# An antibody Fv against a bacterial sulfur carrier

The binder covers a partly hydrophobic surface of strands and loops, running into the C-terminal tail, on the sulfur carrier subunit of a bacterial molybdopterin synthase. All structures and outcomes here are computational predictions, and none has been measured in an experiment.

Target: MNAKVRVLFFGRLKDVTGLEEIYISDVKDVESLKKLLFVKFPKLSQEKFSVAINYEIIFGNENLKDNDEIALIPPVSGG

Starting Fv: VH: QVQLVETGGGLVQPGGSLRLSCEASEITLSDYYMTWVRQAPGKGLEWVSLIAGGRPVALSDSLKGRFTVSRDNSKNTMNLEMNSLRAGDTAVYYCARISDLSYFTMDVWGQGTTVTVSS VL: AIQLTQSPSSLSASVGDRVTITCQATHDIDNHFNWYQQKPGKAPKLLIYDASNLQTGVPSRFSGSGFGTTFTFTISSLQPEDIATYFCHQAYEPPSIFGPGTKVEIK

The two are predicted to dock like this:
């Protein structure tokens, strides 16, 4: 089953994507979400960031649920 | 000069709640990543949380569900709401600023506020 | 998650001695590595950021080096005011992990 999620862009990623947030439907896991985001925002694939699902930093791939909040956290805050 | 000041510490019984505040001078907190770090008596430093753009973005896994982080832009403060406190939460709690010049570097620290959880 | 080890856990040295502390990370973190000093009863203070950069106002007897997984911190000539615990810190990514600390004392 695929989920609708809210993706939050922090720091310099706001400038890279031009958005503070985006809603993404029909995604099943973090890797699928990243692939979709990299197609939509090609420059995002060149950025370093950590991923948090609902305030928990994750490593590797995890399944997504409806209404998950996905934070993309680059190392330096954007000024 | 930039200062961070923590308040709200004190003695509390197990299962109790406390709210810590970190107030900043000479900087606007929303321009920085901010963090809480705690230190139990005689122990090392333990990261608690990360806040960016006025939103909590990460919490220490062991504290998830019990602690909540927030910010009040009108007062230029960052808050740590602590619930269901345990003896293991006894510590000095520091707020710190993440530098905008390097990765997750804590370049300004508050003096800390002490939380003691004791029956 | 990235783990850190730090050695020694404590040391005792004479004024004027050279002191070296080592930390190792389980993952390559480039130069995103910091050192903090904590004097008794005080908040931590940033000394070294990005492995080798001296924070403003920090005496030149303090230095750091390293890249990748192994990082060293040196006090070239220990002074009485350097009695403190020293913490290393991986700054590469959250969760930010500190080393267990090295307590430095004067003989």
């Amino acid at each position: 089953m695929n989920a609708k999620v809210r993706v939050l862009f922090f720091g310099r990623l706001k400038d890279v994507t031009g958005l503070e947030e985006i809603y993404i439907s029909d995604v099943k896991d973090v890797e699928s979400l990243k692939k979709l985001l990299f197609v939509k925002f090609p420059k995002l694939s060149q950025e370093k960031f950590s991923v948090a699902i609902n305030y928990e930093i994750i490593f590797g791939n995890e399944n997504l649920k409806d209404n998950d909040e996905i934070a993309l956290i680059p190392p330096v805050s954007g000024g | 000069q930039v200062q961070l000041v923590e308040t709200g510490g004190g003695l509390v019984q197990p299962g109790g709640s406390l709210r810590l505040s970190c107030e900043a001078s000479e900087i606007t907190l929303s321009d920085y990543y901010m963090t809480w770090v705690r230190q139990a008596p005689g122990k090392g430093l333990e990261w608690v949380s990360l806040i960016a753009g006025g939103r909590p973005v990460a919490l220490s896994d062991s504290l998830k569900g019990r602690f909540t982080v927030s910010r009040d832009n009108s007062k230029n403060t960052m808050n740590l709401e602590m619930n269901s406190l345990r003896a293991g939460d006894t510590a000095v709690y520091y707020c710190a600023r993440i530098s905008d010049l390097s990765y997750f570097t804590m370049d300004v620290w508050g003096q800390g506020t002490t939380v003691t959880v004791s029956s | 998650a990235i783990q850190l080890t730090q050695s020694p856990s404590s040391l005792s040295a004479s004024v004027g001695d050279r002191v070296t502390i080592t930390c190792q990370a389980t993952h390559d973190i480039d130069n995103h590595f910091n050192w903090y000093q904590q004097k008794p009863g005080k908040a931590p203070k940033l000394l070294i950021y990005d492995a080798s950069n001296l924070q403003t106002g920090v005496p030149s007897r303090f230095s750091g080096s390293g890249f990748g997984t192994t990082f060293t911190f040196t006090i070239s000539s220990l002074q009485p005011e350097d009695i403190a615990t020293y913490f290393c810190h991986q700054a590469y990514e959250p969760p930010s992990i500190f080393g267990p600390g090295t307590k430095v004392e004067i003989k």

Binder residues are labelled HC (heavy chain) or LC (light chain) and numbered sequentially along each chain; unlabelled residues belong to the target. Each mutant is built on and compared with the reference, the best design so far.

## 1. LC P94L

LC Pro94, in CDR-L3, rests on Ser50 and Ile57. The leucine mutant scores below the reference. Leucine touches Ile57 and Ile73 and makes a backbone hydrogen bond to Ser50, while HC Tyr33 loses Ser77. Proline's rigidity may be worth more than the added contacts.

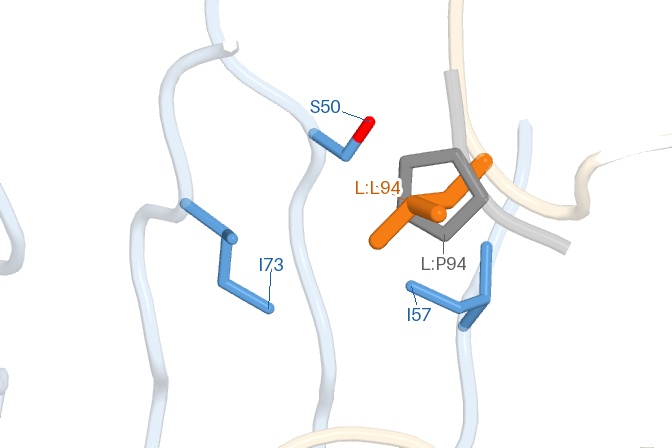
LC P94L near Ser50, Ile57 and Ile73, with the old side chain gray, the new one orange and target residues blue. These views use one predicted model apiece and draw its polar contacts as dashes; some don't hold up in repeat predictions, and the text doesn't count them.

## 2. LC P94F

Phenylalanine replaces the same proline against Ser50 and Ile57. This mutant also scores below the reference. It keeps Ile57 and bonds to Ser50 through its backbone, and HC Tyr33 gains a hydrogen bond to Val76. Again, extra bonds apparently cannot make up for the proline ring.

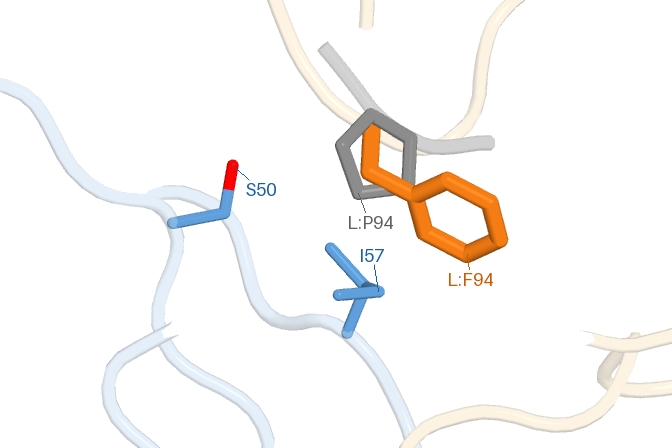
LC P94F beside Ser50 and Ile57.

## 3. HC A58L and LC Y92H

HC Ala58, in CDR-H2, touches Ile57, and LC Tyr92, in CDR-L3, lies against Lys48. Together the substitutions score far below the reference. The model cannot place the binder reliably, leaving either change, or both, as the possible cause.

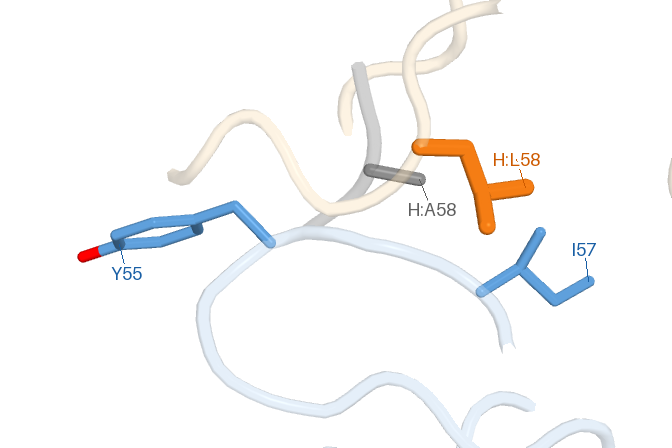
HC A58L with Tyr55 and Ile57.

## 4. HC Y33I and LC Y92D

HC Tyr33, in CDR-H1, contacts Ile73, Val76 and Ser77 and hydrogen-bonds to the Pro74 backbone; LC Tyr92 meets Lys48. The mutant scores far below the reference, with no dependable binding geometry. Two aromatic contacts go at once, so their contributions cannot be separated.

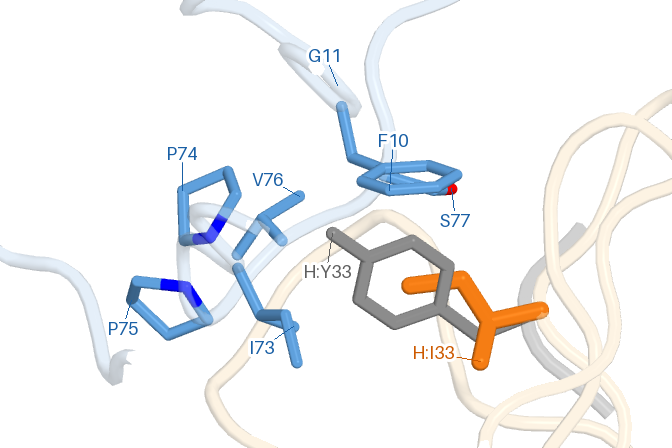
HC Y33I, overlaid on the earlier pose, near Phe10 and the stretch from Ile73 to Ser77.

## 5. HC P56L

HC Pro56, in CDR-H2, touches only Tyr55. Leucine scores above the reference and is carried forward. The binder shifts, and leucine reaches Phe10, Ala71 and Ile73 as well as Tyr55. HC Val57 gains a backbone hydrogen bond with Tyr55, though it loses Ile73. Better coverage of this hydrophobic patch probably helps, as may a freer backbone.

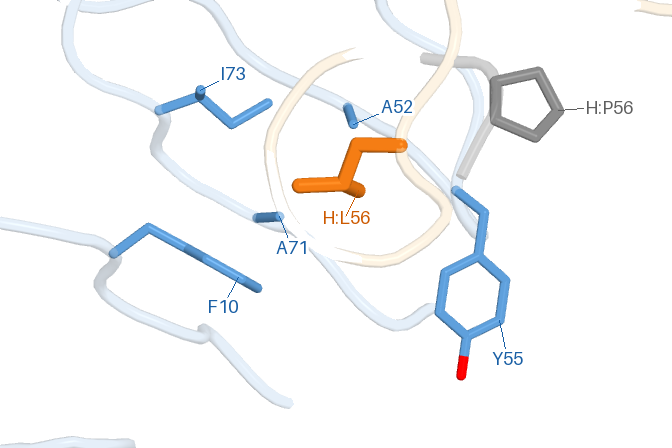
HC P56L among Phe10, Tyr55, Ala71 and Ile73, with the old binder overlaid on the new pose.

## 6. LC Y92M

LC Tyr92 leans on Lys48. With methionine there, the design scores below the reference. The contact survives, but a flexible chain may support lysine less well than a flat aromatic ring does.

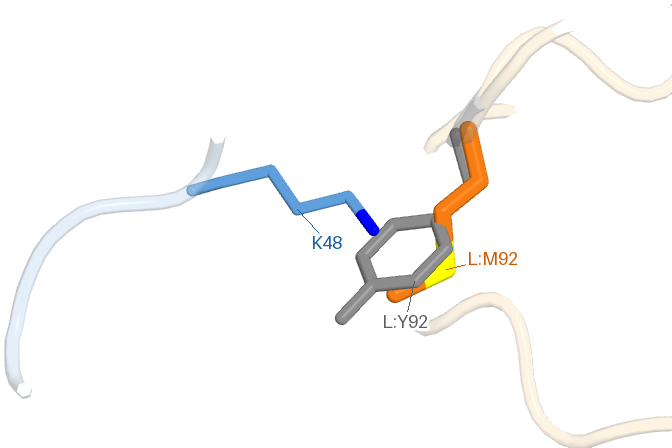
LC Y92M next to Lys48.

## 7. HC Y33F and HC Y103P

HC Tyr33 now hydrogen-bonds to the backbones of Pro74 and Val76 and touches Val76 and Ser77. HC Tyr103, in CDR-H3, contacts Lys48 and Pro75. The pair scores far below the reference, and its placement is uncertain. Either the missing hydroxyl or the proline in CDR-H3 could be responsible.

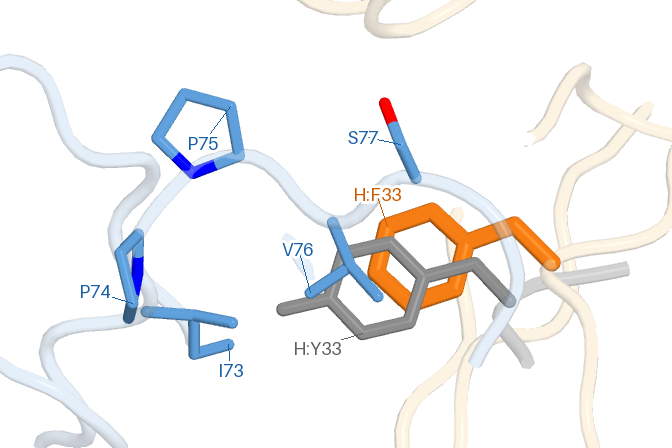
HC Y33F with Ile73, Pro74, Pro75, Val76 and Ser77.

## 8. HC G53E

HC Gly53, in CDR-H2, makes no consistent contact. The glutamate mutant scores above the reference and replaces it. The new side chain lies against Phe10 and hydrogen-bonds to the Gly78 backbone, so the gain plausibly comes from putting an unused position to work.

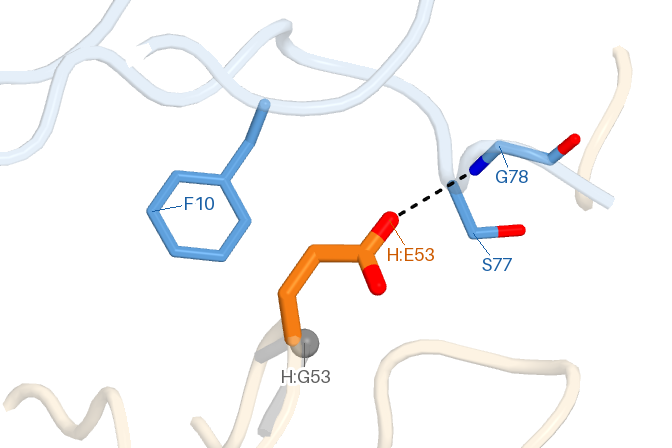
HC G53E near Phe10, Ser77 and Gly78.

## 9. HC L101F

HC Leu101, in CDR-H3, only grazes Val76. Phenylalanine scores level with the reference and is not kept. It remains just as peripheral, which may explain why its bulk adds little, although HC Phe104 gains a backbone hydrogen bond with Pro75.

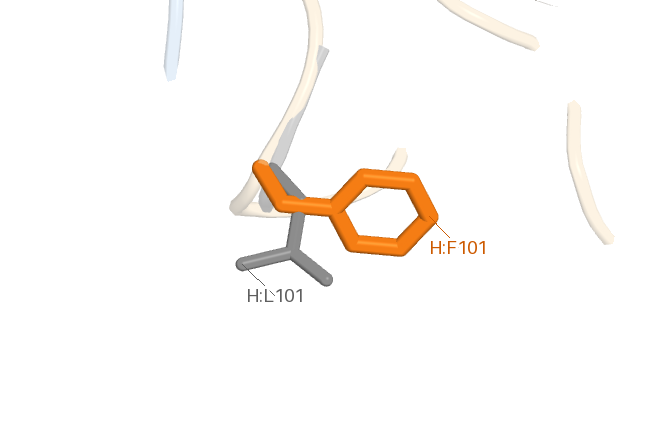
HC L101F, with no target residue close enough to draw.

## 10. HC L56R and HC S102P

HC Leu56 covers Phe10, Tyr55, Ala71 and Ile73, while HC Ser102, in CDR-H3, brushes Val76. This combination scores far below the reference. The binder moves, arginine retains only Tyr55, and HC Tyr33 loses Ser77 and its bond to Val76. A charge probably suits the hydrophobic patch poorly, but the proline, still marginal to the interface, could also distort its loop.

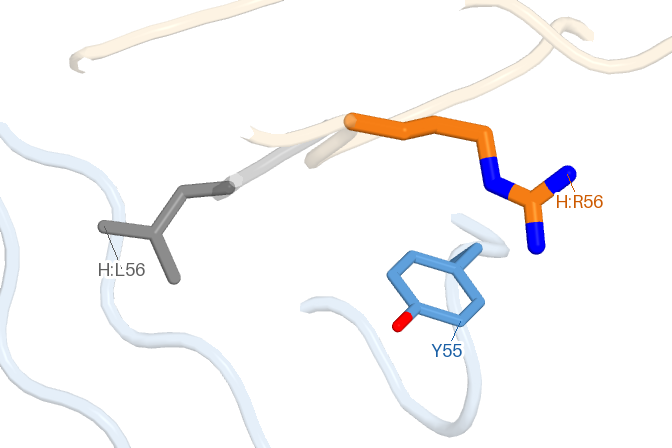
HC L56R beside Tyr55, with the old binder overlaid on the new pose.

## 11. HC Y33V

HC Tyr33 contacts Ile73, Val76 and Ser77 and bonds to the Pro74 and Val76 backbones. Valine alone scores far below the reference and yields no trustworthy complex. Tyrosine's reach and hydroxyl likely anchor the target's tail, consistent with both earlier mutants that changed this position.

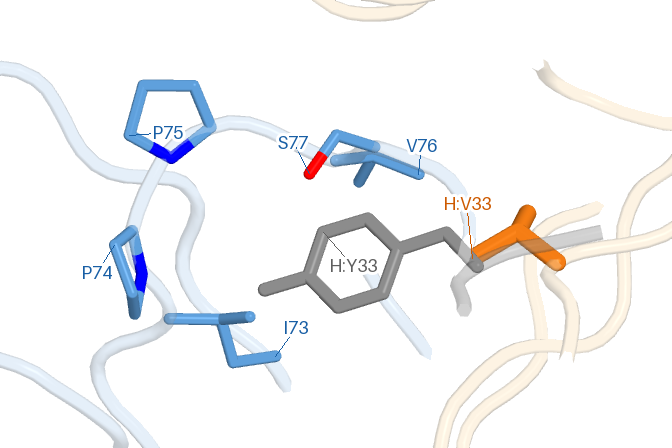
HC Y33V facing the stretch from Ile73 to Ser77.

## 12. HC A52L and HC M106I

HC Ala52, in CDR-H2, only skims Ile57 and Ile73, and HC Met106, in CDR-H3, has no lasting target contact. The mutant scores above the reference, and both substitutions are kept. In a shifted pose, HC Leu52 meets Phe10 and Ile73, and HC Leu50 gains Ile73. HC Glu53 now bonds to the Gly11 backbone and forms a salt bridge with Lys14. Fuller hydrophobic packing is a plausible cause, but HC Ile106, though away from the target, may contribute indirectly.

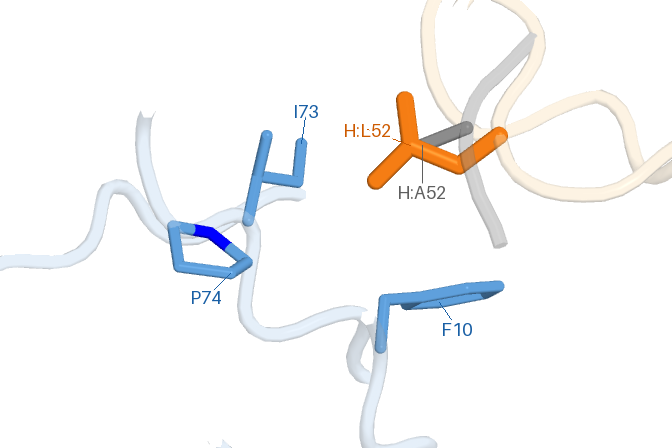
HC A52L near Phe10, Ile73 and Pro74, with the old binder overlaid on the new pose.

## 13. HC Y103I

HC Tyr103 contacts Lys48 and Pro75 and shares a backbone hydrogen bond with Val76. Isoleucine scores far below the reference. It touches Pro75 and Val76 but gives up Lys48 and the bond. HC Tyr33 also loses its bond to Pro74, and HC Leu50 and HC Leu52 lose Ile73, suggesting that this tyrosine steadies the wider interface.

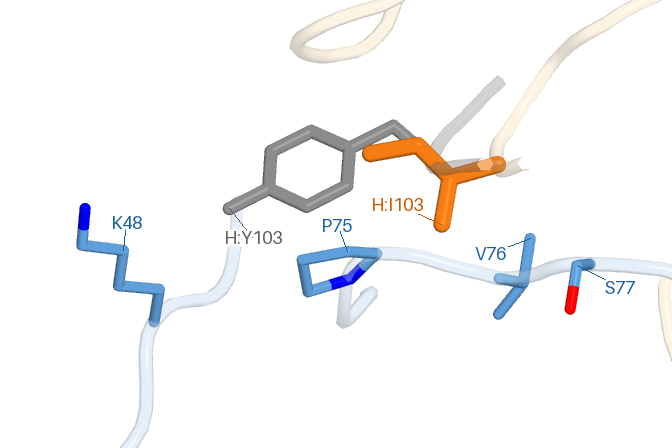
HC Y103I with Lys48, Pro75, Val76 and Ser77.

## 14. LC P94L

LC Pro94 sits against Ser50 and Ile57 in the current reference too. Here leucine scores far below the reference. It adds Ile73, but HC Leu50 loses that same residue, HC Glu53 loses Phe10 and HC Val57 loses Ala71. The larger side chain may crowd the heavy chain, adding to the cost of removing proline.

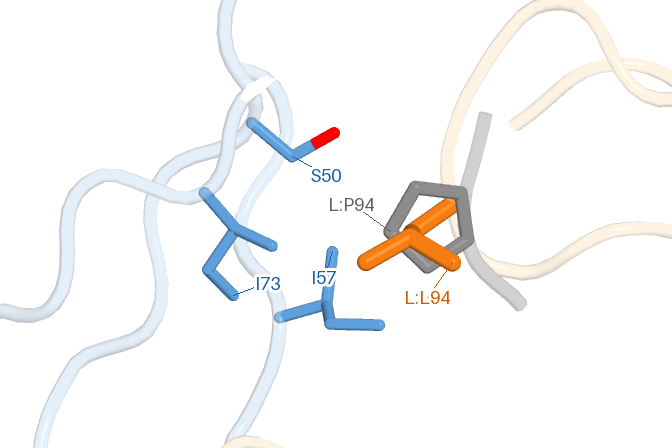
LC P94L among Ser50, Ile57 and Ile73.

## 15. HC S99T

HC Ser99, in CDR-H3, makes only glancing contact with Val76. Threonine scores on a par with the reference, which stands. The contact remains slight, so the extra methyl group seems to have little to meet.

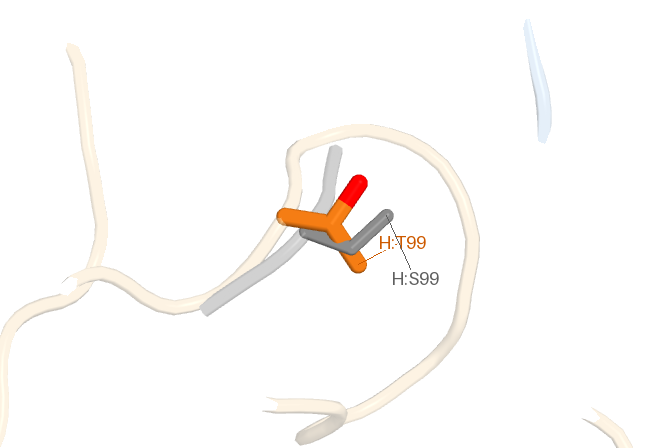
HC S99T, with no target residue near enough to show.

## 16. HC L52I

HC Leu52 lies against Phe10 and Ile73. Its isomer scores about even with the reference and is not adopted. Isoleucine keeps Phe10 but not Ile73, and two neighbours each lose a contact. The position appears to tolerate either shape, although the contacts do not explain why these losses cost so little.

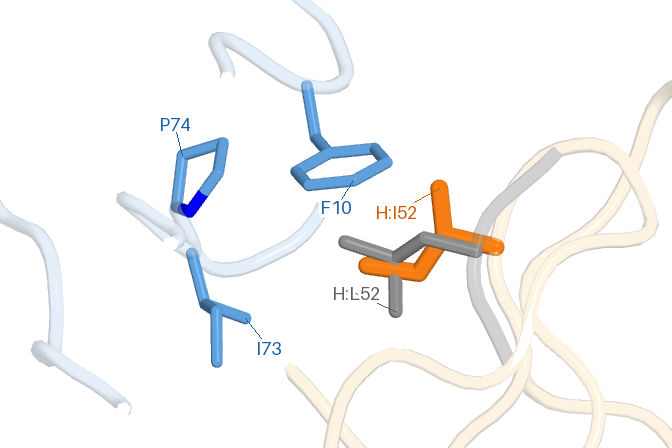
HC L52I beside Phe10, Ile73 and Pro74.

## 17. HC D100V and HC L101V

In CDR-H3, HC Asp100 grazes Val76, and HC Leu101 grazes Val76 and Gly78. The double valine mutant scores below the reference. Both valines stay peripheral, while HC Tyr33 gains packing on Pro74 and HC Glu53 loses Phe10. Adjacent β-branched residues might alter the loop, but the contacts offer no clear cause.

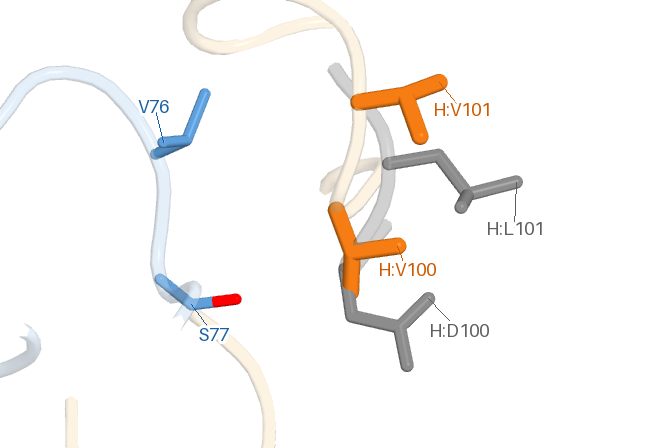
HC D100V and HC L101V near Val76 and Ser77.

## What this target wants from a binder

The best design is mutant 12, which carries HC A52L, G53E, P56L and M106I. It scores far above the starting Fv, with a confidently predicted interface.

Final Fv: VH: QVQLVETGGGLVQPGGSLRLSCEASEITLSDYYMTWVRQAPGKGLEWVSLILEGRLVALSDSLKGRFTVSRDNSKNTMNLEMNSLRAGDTAVYYCARISDLSYFTIDVWGQGTTVTVSS VL: AIQLTQSPSSLSASVGDRVTITCQATHDIDNHFNWYQQKPGKAPKLLIYDASNLQTGVPSRFSGSGFGTTFTFTISSLQPEDIATYFCHQAYEPPSIFGPGTKVEIK

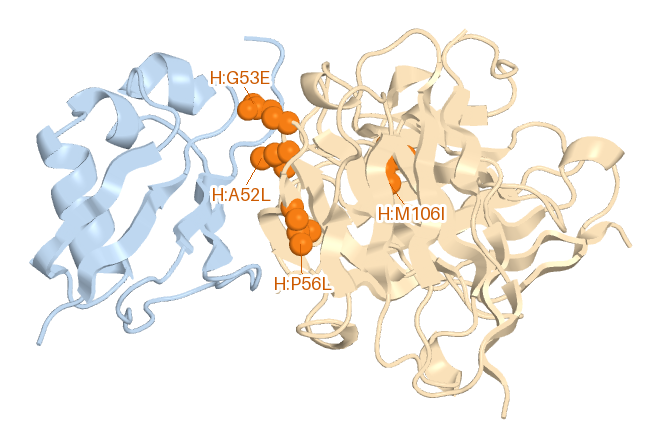
The final complex, with the target pale blue, the binder pale orange and side chains that differ from the start as orange spheres.

The predictions favor a hydrophobic CDR-H2 over Phe10, Tyr55, Ala71 and Ile73. Leucine or isoleucine suits HC 52, and leucine suits HC 56, although it touches only Tyr55 in the final pose. HC Leu50 and HC Val57 complete this packing. At its edge, glutamate at HC 53 can reach the Gly11 backbone and Lys14.

They also favor keeping three tyrosines: HC Tyr33 to hydrogen-bond with the tail's backbone, HC Tyr103 to span Lys48 and Pro75, and LC Tyr92 against Lys48. Compact, rigid proline is preferred at LC 94, against Ser50 and Ile57.

The changes to avoid, by these predictions, are aliphatic replacements for those tyrosines and larger residues at LC 94. Arginine at HC 56 and proline in CDR-H3 are suspect, though tested only alongside other substitutions. Hydrophobic bulk is predicted to help where it fills out the CDR-H2 patch, and to offer little at the peripheral positions HC 99 to 101.